# Nanobody variants against mannose-6-phosphate isomerase

The target is mannose-6-phosphate isomerase from Methanopyri, or possibly one domain of it.

Target sequence: MTVSAEGERGPCGRVRELYSNDKVSVAEVSVRGEGEEHYHRRTFEVYYVIDGRGKVVLNGRPVDVGPGDVVAIEPGTRHKVIGNLRMLVVCIPPFDPEDVYRV

Starting nanobody, numbered sequentially along the chain: EVKLVESGGGLVQPGGSLRLSCAASGGTADSDVMGWYRQTPGKQRDLVADISDVGDTFYGDSVKGRFTISRDNTKNTVYLQMNSLKPEDTAVYYCARTLIIRIRDGYSVRLYWGQGTQVTVSS

A model of the two together, with the target as the first chain:
């Protein structure tokens, strides 16, 4: 997937990739409202909330998040983001659109 | 250390019923979600149903109205009542437990799996 400077829509909202190599990718993700629920088979994700407030729903269980919070998500976990949030998303291995499974 | 022990699988005729149980031990978390996935050969594990520690449930479309998930929080045990079974329900059923662990700033989410129990629906 190619990421432009303006960002592209993804499962969690608008995505702007900031860095990627063969080990890790880092993107800025902005969500307004409700992202699509999905999971990954191989990819670990770490969310870091830069700004805003909302919820991360983890296998149907919502948790509240705000600036400075980290959510580390193991592969296999269904997740979505709700609210008005700007986050860094770290993917290990790098984000792979073929490893996104919608619920 | 988290352990998950499934039971209740077996062979049943179409239209029959089975009840699966999964007892969880170990692990410390602020909240959890327990549930069942199933897998046929050559395919990925599909979510069947899950239930949170506060009782919120989710069912896959193919099992809605036929399967009921419940849990006993005092025993850390989840149950799946499977009614009106079809040959398409034949699979290995895996218990899964998602621990949501509050950390200093945020959450760590861990996913654990049982060994699986075979359910066979055969005409």
């Amino acid at each position: 997937m190619t990421v432009s400077a303006e960002g592209e829509r993804g499962p969690c909202g608008r995505v702007r990739e900031l860095y990627s190599n063969d080990k890790v990718s880092v993107a800025e993700v902005s969500v307004r409202g409700e992202g699509e629920e999905h999971y990954h088979r191989r990819t670990f994700e770490v969310y870091y909330v830069i700004d805003g407030r909302g919820k991360v729903v983890l296998n149907g269980r919502p948790v509240d998040v705000g600036p400075g919070d980290v959510v580390a998500i193991e592969p296999g976990t269904r997740h979505k983001v709700i609210g008005n949030l700007r986050m860094l998303v770290v993917c290990i291995p790098p984000f792979d659109p073929e490893d996104v499974y919608r619920v | 250390e988290v352990k998950l022990v499934e039971s209740g699988g077996g062979l049943v005729q179409p239209g029959g019923s089975l009840r699966l149980s999964c007892a969880a031990s170990g692990g410390t978390a602020d909240s959890d979600v327990m549930g069942w996935y199933r897998q046929t050969p050559g395919k990925q594990r599909d979510l069947v149903a899950d239930i949170s520690d506060v009782g919120d449930t989710f069912y896959g479309d193919s099992v809605k109205g036929r399967f009921t998930i419940s849990r006993d929080n005092t025993k850390n045990t989840v149950y799946l009542q499977m009614n009106s079974l079809k040959p398409e329900d034949t699979a290995v059923y895996y218990c899964a437990r998602t621990l949501i662990i509050r950390i200093r700033d945020g959450y760590s989410v861990r996913l654990y799996w049982g060994q699986g129990t075979q359910v066979t629906v055969s005409s």

All structures and changes in binding described here were predicted by computation, not measured.

Trial 1. Ser52Gly, in the nanobody's CDR2 loop, made the starting design less likely to bind, by the model. The serine had only brushed the target's Arg61, yet with glycine there was no reliable prediction of the complex. So faint a contact hardly explains the loss, though glycine's flexibility may have loosened a loop that met Arg61 through other residues too. The starting design remained the current lead.

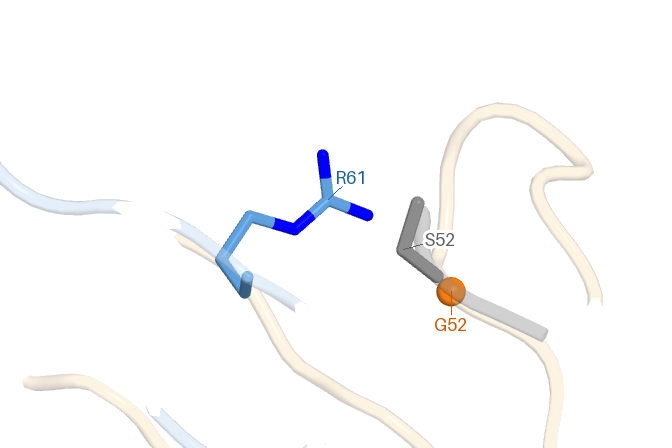
Ser52Gly beside target Arg61, with the old side chain in gray, the new residue in orange and the target in blue. Only one of the repeated predictions is pictured each time, with dashes for its possible hydrogen bonds; the text counts only contacts that most of the models share.

Trial 2. Tyr107Arg, in CDR3, was inferior to the current lead by the score. The tyrosine had rested against target Val63 and Val71, while its backbone formed hydrogen bonds with the backbone of Val70 and Ala72 in a target strand. The arginine variant could not be placed with confidence. A flexible, charged side chain was probably a poor substitute for an aromatic ring on this hydrophobic patch.

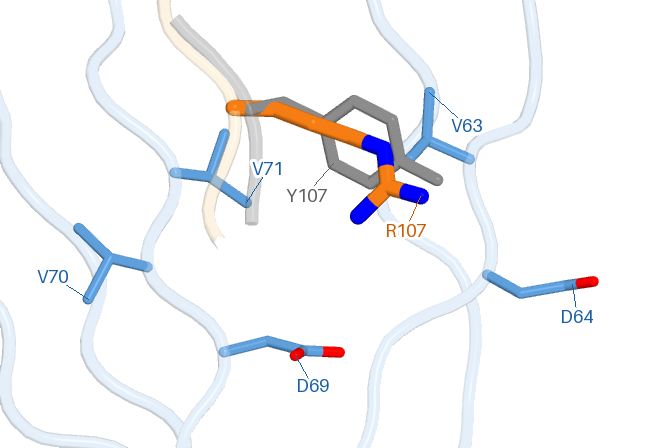
Tyr107Arg with target Val63, Asp64, Asp69, Val70 and Val71.

Trial 3. Farther along CDR3, Val109Glu lowered the modelled likelihood of binding. Valine had touched target Leu58 and shared backbone hydrogen bonding with target Ala72, whereas glutamate left the binding geometry uncertain. Burying a carboxylate beside a leucine would strip away its water without supplying a partner for its charge, a plausible reason for the drop.

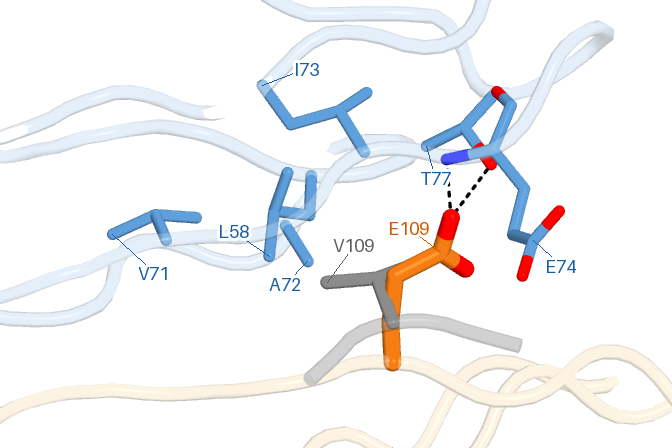
Val109Glu among target Leu58, Val71, Ala72, Ile73, Glu74 and Thr77.

Trial 4. Val109Ile, at the same position, also scored as inferior. Isoleucine is hydrophobic and branched like valine, but the model gave no dependable arrangement in which to check the contacts with target Leu58 and Ala72. The extra carbon may have been too much for a side chain held close to the target by backbone pairing. Glutamate is longer than valine too, so limited room could have contributed to both results.

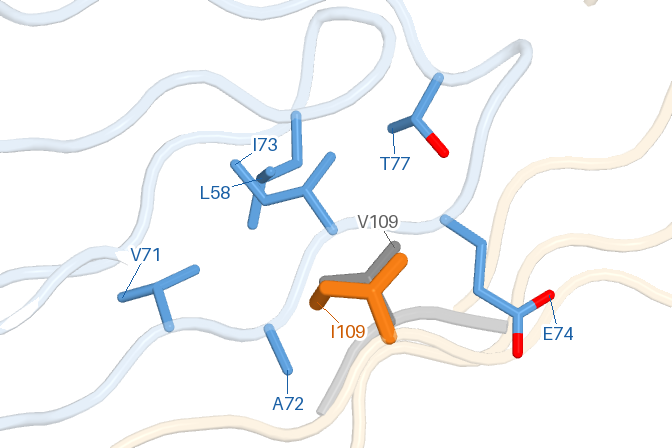
Val109Ile with target Leu58, Val71, Ala72, Ile73, Glu74 and Thr77.

Trial 5. With Gly106Tyr in CDR3, the nanobody was less likely to bind, according to the model. Glycine had made only glancing contact with target Asp69 and Val70, and the tyrosine variant had no clearly predicted position on the target. The binder residues on either side both paired with the target's backbone. Glycine's small size or conformational freedom may have allowed that pairing in a way a bulky ring could not.

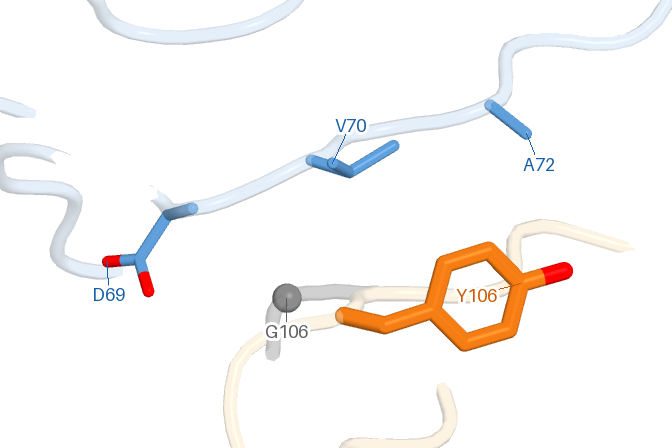
Gly106Tyr near target Asp69, Val70 and Ala72.

Trial 6. Ser108Ala, also in CDR3, was superior by the score and became the current lead. Serine and alanine each just grazed target Ala72. Elsewhere, binder Tyr107 lost its packing against target Val71, as did binder Arg110 against target Glu74, so the contacts do not explain the gain. One possibility is that the serine hydroxyl carried a desolvation cost without giving anything in return.

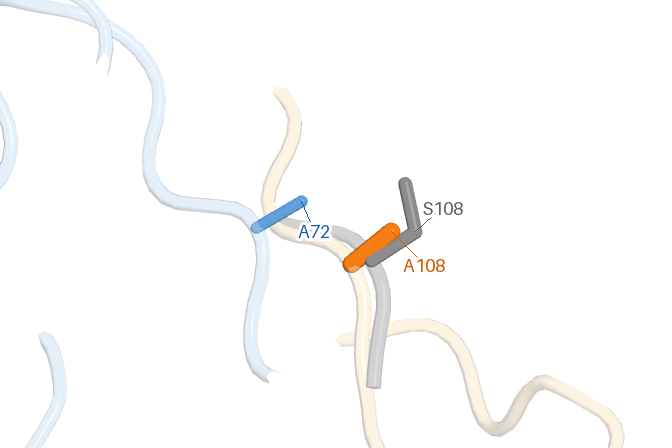
Ser108Ala next to target Ala72.

Trial 7. Asp53Leu, in CDR2, left the design less likely to bind than the current lead, by the model. Aspartate had formed a salt bridge with target Arg61, while leucine made no lasting contact with the target. The two side chains have broadly similar shapes, which suggests that the negative charge was what mattered here.

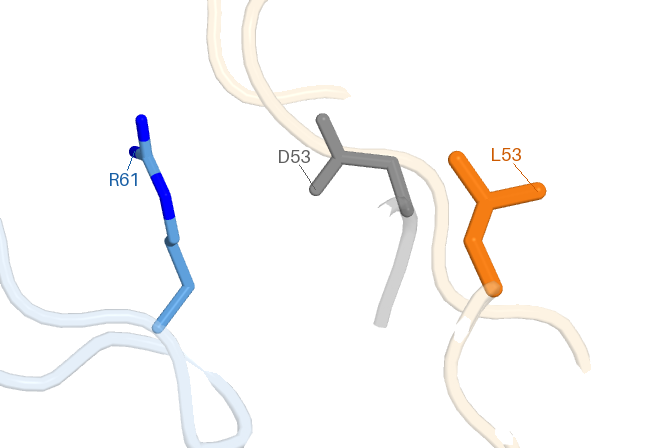
Asp53Leu beside target Arg61.

Trial 8. Val109Ile, now made alongside Ala108, was far inferior by the score. In the current lead, valine sat against target Leu58 and Thr77 and kept its backbone bonding to target Ala72. Isoleucine again produced no trustworthy complex. Changing the neighboring residue had not made the larger side chain acceptable, consistent with a tight space at position 109.

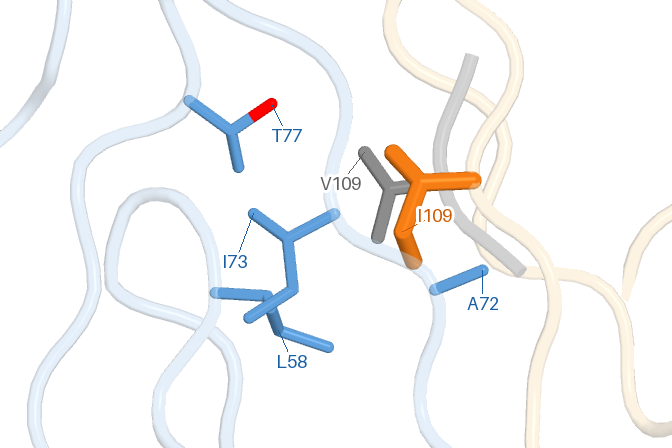
Val109Ile with target Leu58, Ala72, Ile73 and Thr77.

Trial 9. The model judged Leu111Ala, near the end of CDR3, less likely to bind. Leucine had lain against Gly76 in a target loop, and its backbone had formed a hydrogen bond to target Glu74. Alanine kept the hydrogen bond but lost the packing. Glycine leaves the backbone open for another side chain to cover, and a methyl group was probably too short to reach it.

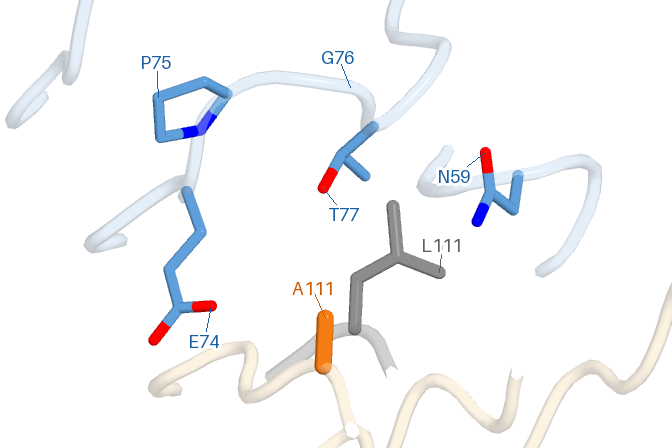
Leu111Ala with target Asn59, Glu74, Pro75, Gly76 and Thr77.

Trial 10. Asp56Asn, in CDR2, raised the predicted likelihood of binding and joined Ser108Ala in the current lead. Aspartate had no consistent partner on the target, whereas asparagine formed a hydrogen bond to the backbone of target Gly60. Binder Ser52 also settled against target Arg61. An amide can donate a hydrogen bond to a backbone carbonyl and a charged carboxylate cannot, which may explain why asparagine suited this loop.

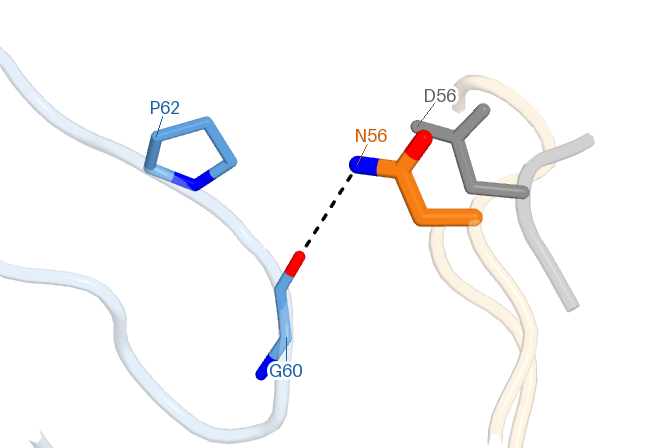
Asp56Asn near target Gly60 and Pro62.

Trial 11. Ser31Asp, in CDR1, came out inferior by the score. Serine had leaned against target Arg61, and aspartate replaced that contact with a salt bridge. The exchange looks favorable, so the contacts alone do not account for the result. Binder Asp53 already paired with the same arginine, and another acid nearby may have cost more in repulsion and desolvation than it returned.

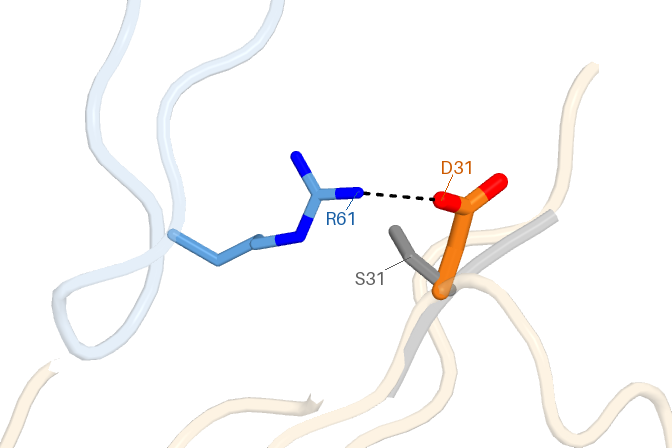
Ser31Asp beside target Arg61.

Trial 12. Back in CDR3, Leu111Phe made binding far less likely, by the model. Phenylalanine preserved both the backbone hydrogen bond to target Glu74 and the contact with Gly76, and it reached target Thr77 as well. Touching more of the target therefore did not help. The contacts offer no clear cause, although a broad, rigid ring may have fitted this loop only with strain.

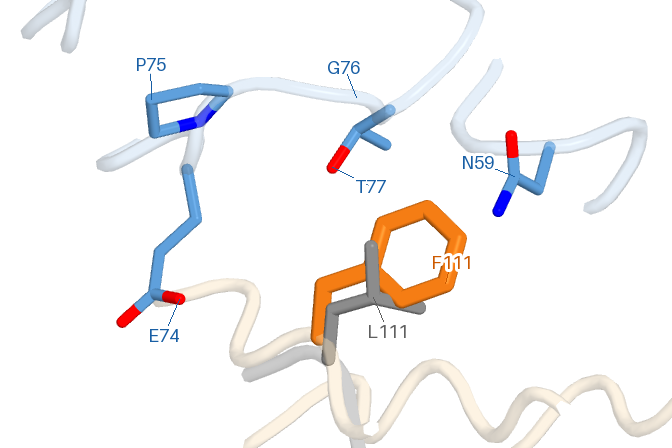
Leu111Phe with target Asn59, Glu74, Pro75, Gly76 and Thr77.

Trial 13. Leu111Val was inferior to the current lead by the score. Like alanine, valine retained the backbone hydrogen bond to target Glu74 and gave up the contact with target Gly76. With two smaller side chains and a larger one all ranking below leucine, the position seemed to call for a particular length and shape beyond simple hydrophobicity.

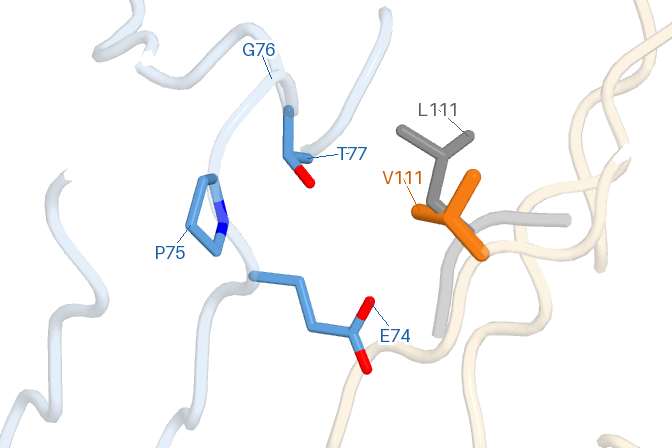
Leu111Val near target Glu74, Pro75, Gly76 and Thr77.

Trial 14. The CDR1 mutation Val33Trp gave a design that the model rated far less likely to bind. Valine had nestled against target Asn59, and with tryptophan the model could not settle on a convincing complex. The large indole probably crowded the target segment from Asn59 to Arg61, which all three of the nanobody's binding loops approached.

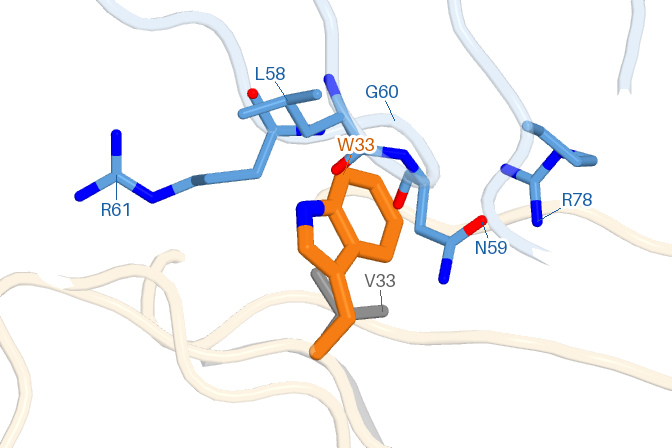
Val33Trp, overlaid on the earlier design's pose, with target Leu58, Asn59, Gly60, Arg61 and Arg78.

Trial 15. Tyr107Met, in CDR3, scored as far inferior. In the current lead, tyrosine covered target Val63 and paired through its backbone with target Val70 and Ala72. No reliable binding arrangement emerged for methionine. Since this nonpolar replacement lost ground as arginine had, charge was unlikely to be the whole explanation. Both are flexible chains, and the flat, rigid ring may have been needed to support the backbone pairing.

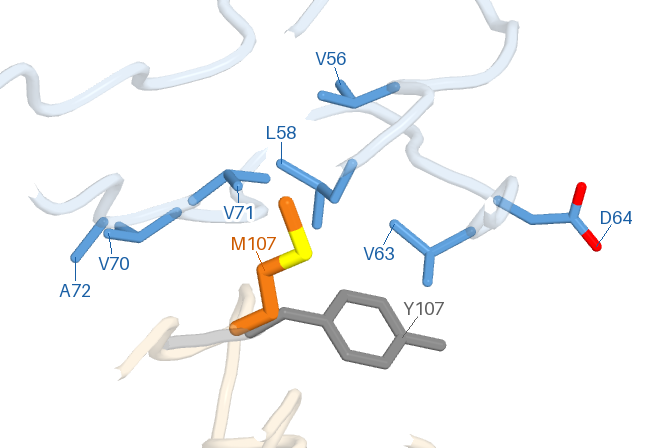
Tyr107Met, overlaid on the earlier design's pose, with target residues including Val63, Val70, Val71 and Ala72.

Trial 16. Next door, Ala108Met reduced the modelled likelihood of binding, so alanine stayed. Methionine only skimmed target Ala72, just as alanine had, leaving no change in contacts to explain the difference. Alanine had now outranked both serine and methionine, which suggests a preference for a small, nonpolar residue.

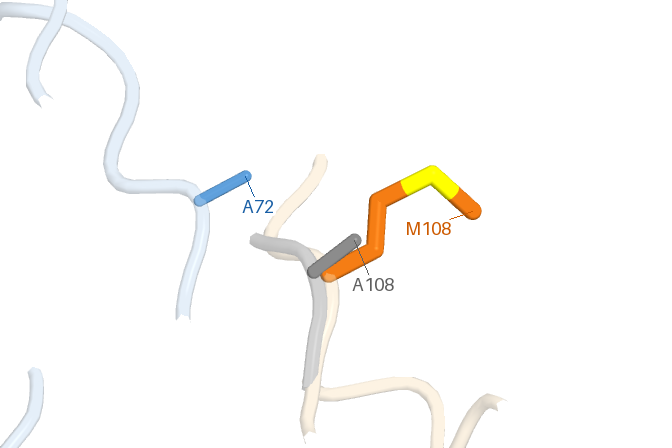
Ala108Met next to target Ala72.

Trial 17. Asp105Arg, in CDR3, made the design far more likely to bind, by the model, and was kept. Aspartate had placed a negative charge close to the target's own Asp69. Arginine formed a salt bridge with that residue, made hydrogen bonds to the backbone of target Pro67 and Gly68, and lay against Gly68. The backbone pairing with target Val70 survived. Turning repulsion into attraction probably drove much of the gain, though this mutation cannot separate that effect from the other new contacts.

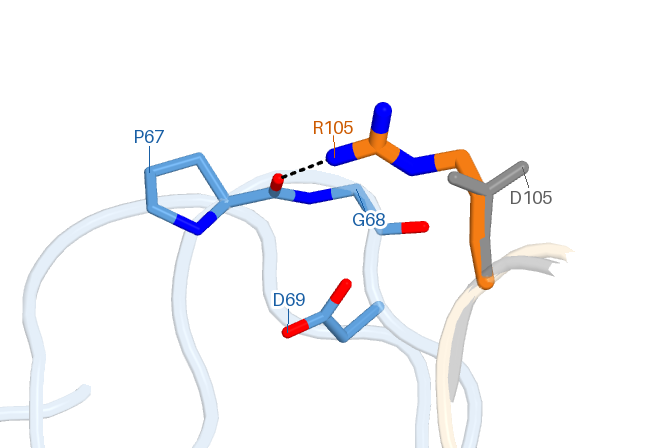
Asp105Arg with target Pro67, Gly68 and Asp69.

The best design in the series carried Asp56Asn, Asp105Arg and Ser108Ala. It was far superior to the start by the score, and its interface was predicted with confidence.

Final sequence: EVKLVESGGGLVQPGGSLRLSCAASGGTADSDVMGWYRQTPGKQRDLVADISDVGNTFYGDSVKGRFTISRDNTKNTVYLQMNSLKPEDTAVYYCARTLIIRIRRGYAVRLYWGQGTQVTVSS

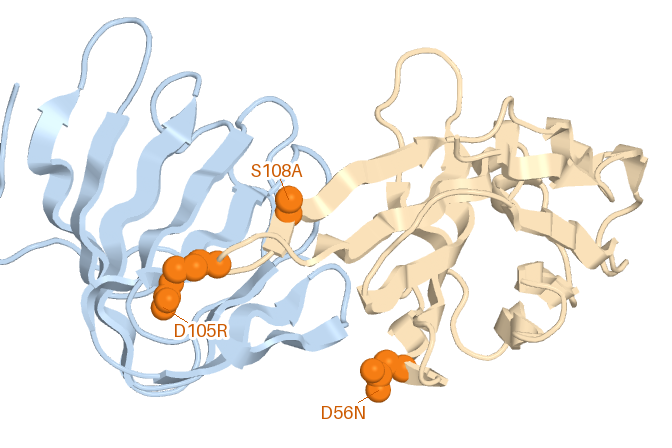
The whole final complex, with the target in pale blue, the binder in pale orange and the side chains that differ from the start as orange spheres.

For this target, the predictions favored a CDR3 that ran along the strand containing Val70 and Ala72, held by backbone hydrogen bonds from binder positions 105, 107 and 109. The preferred side chains were arginine at 105 opposite target Asp69, tyrosine at 107 over target Val63, and a compact valine at 109 against target Leu58 and Thr77. Small residues did best between them, with glycine at 106 and alanine at 108. Beyond that stretch, binder Arg110, which was never varied, formed a salt bridge with target Glu74, and Leu111 covered target Gly76.

Around target Asn59 to Arg61, the predictions favored a binder with valine at 33, serines at 31 and 52, and aspartate at 53 to pair with the arginine. Neutral asparagine was preferred at 56, although its hydrogen bond to target Gly60 was not among the final design's contacts. Binder Leu47 and Asp50 also engaged target Arg78, but their importance went untested.

The changes to avoid, by the model, were extra bulk at binder positions 33, 106, 108 and 109, a flexible chain in place of the ring at 107, and a smaller or aromatic side chain at 111. Glycine at 52, loss of the acid at 53, and acids at 31, 56, 105 or 109 were also disfavored. An added contact was not enough to improve predicted binding, which appeared to depend on a side chain's size, shape and charge all suiting its surroundings.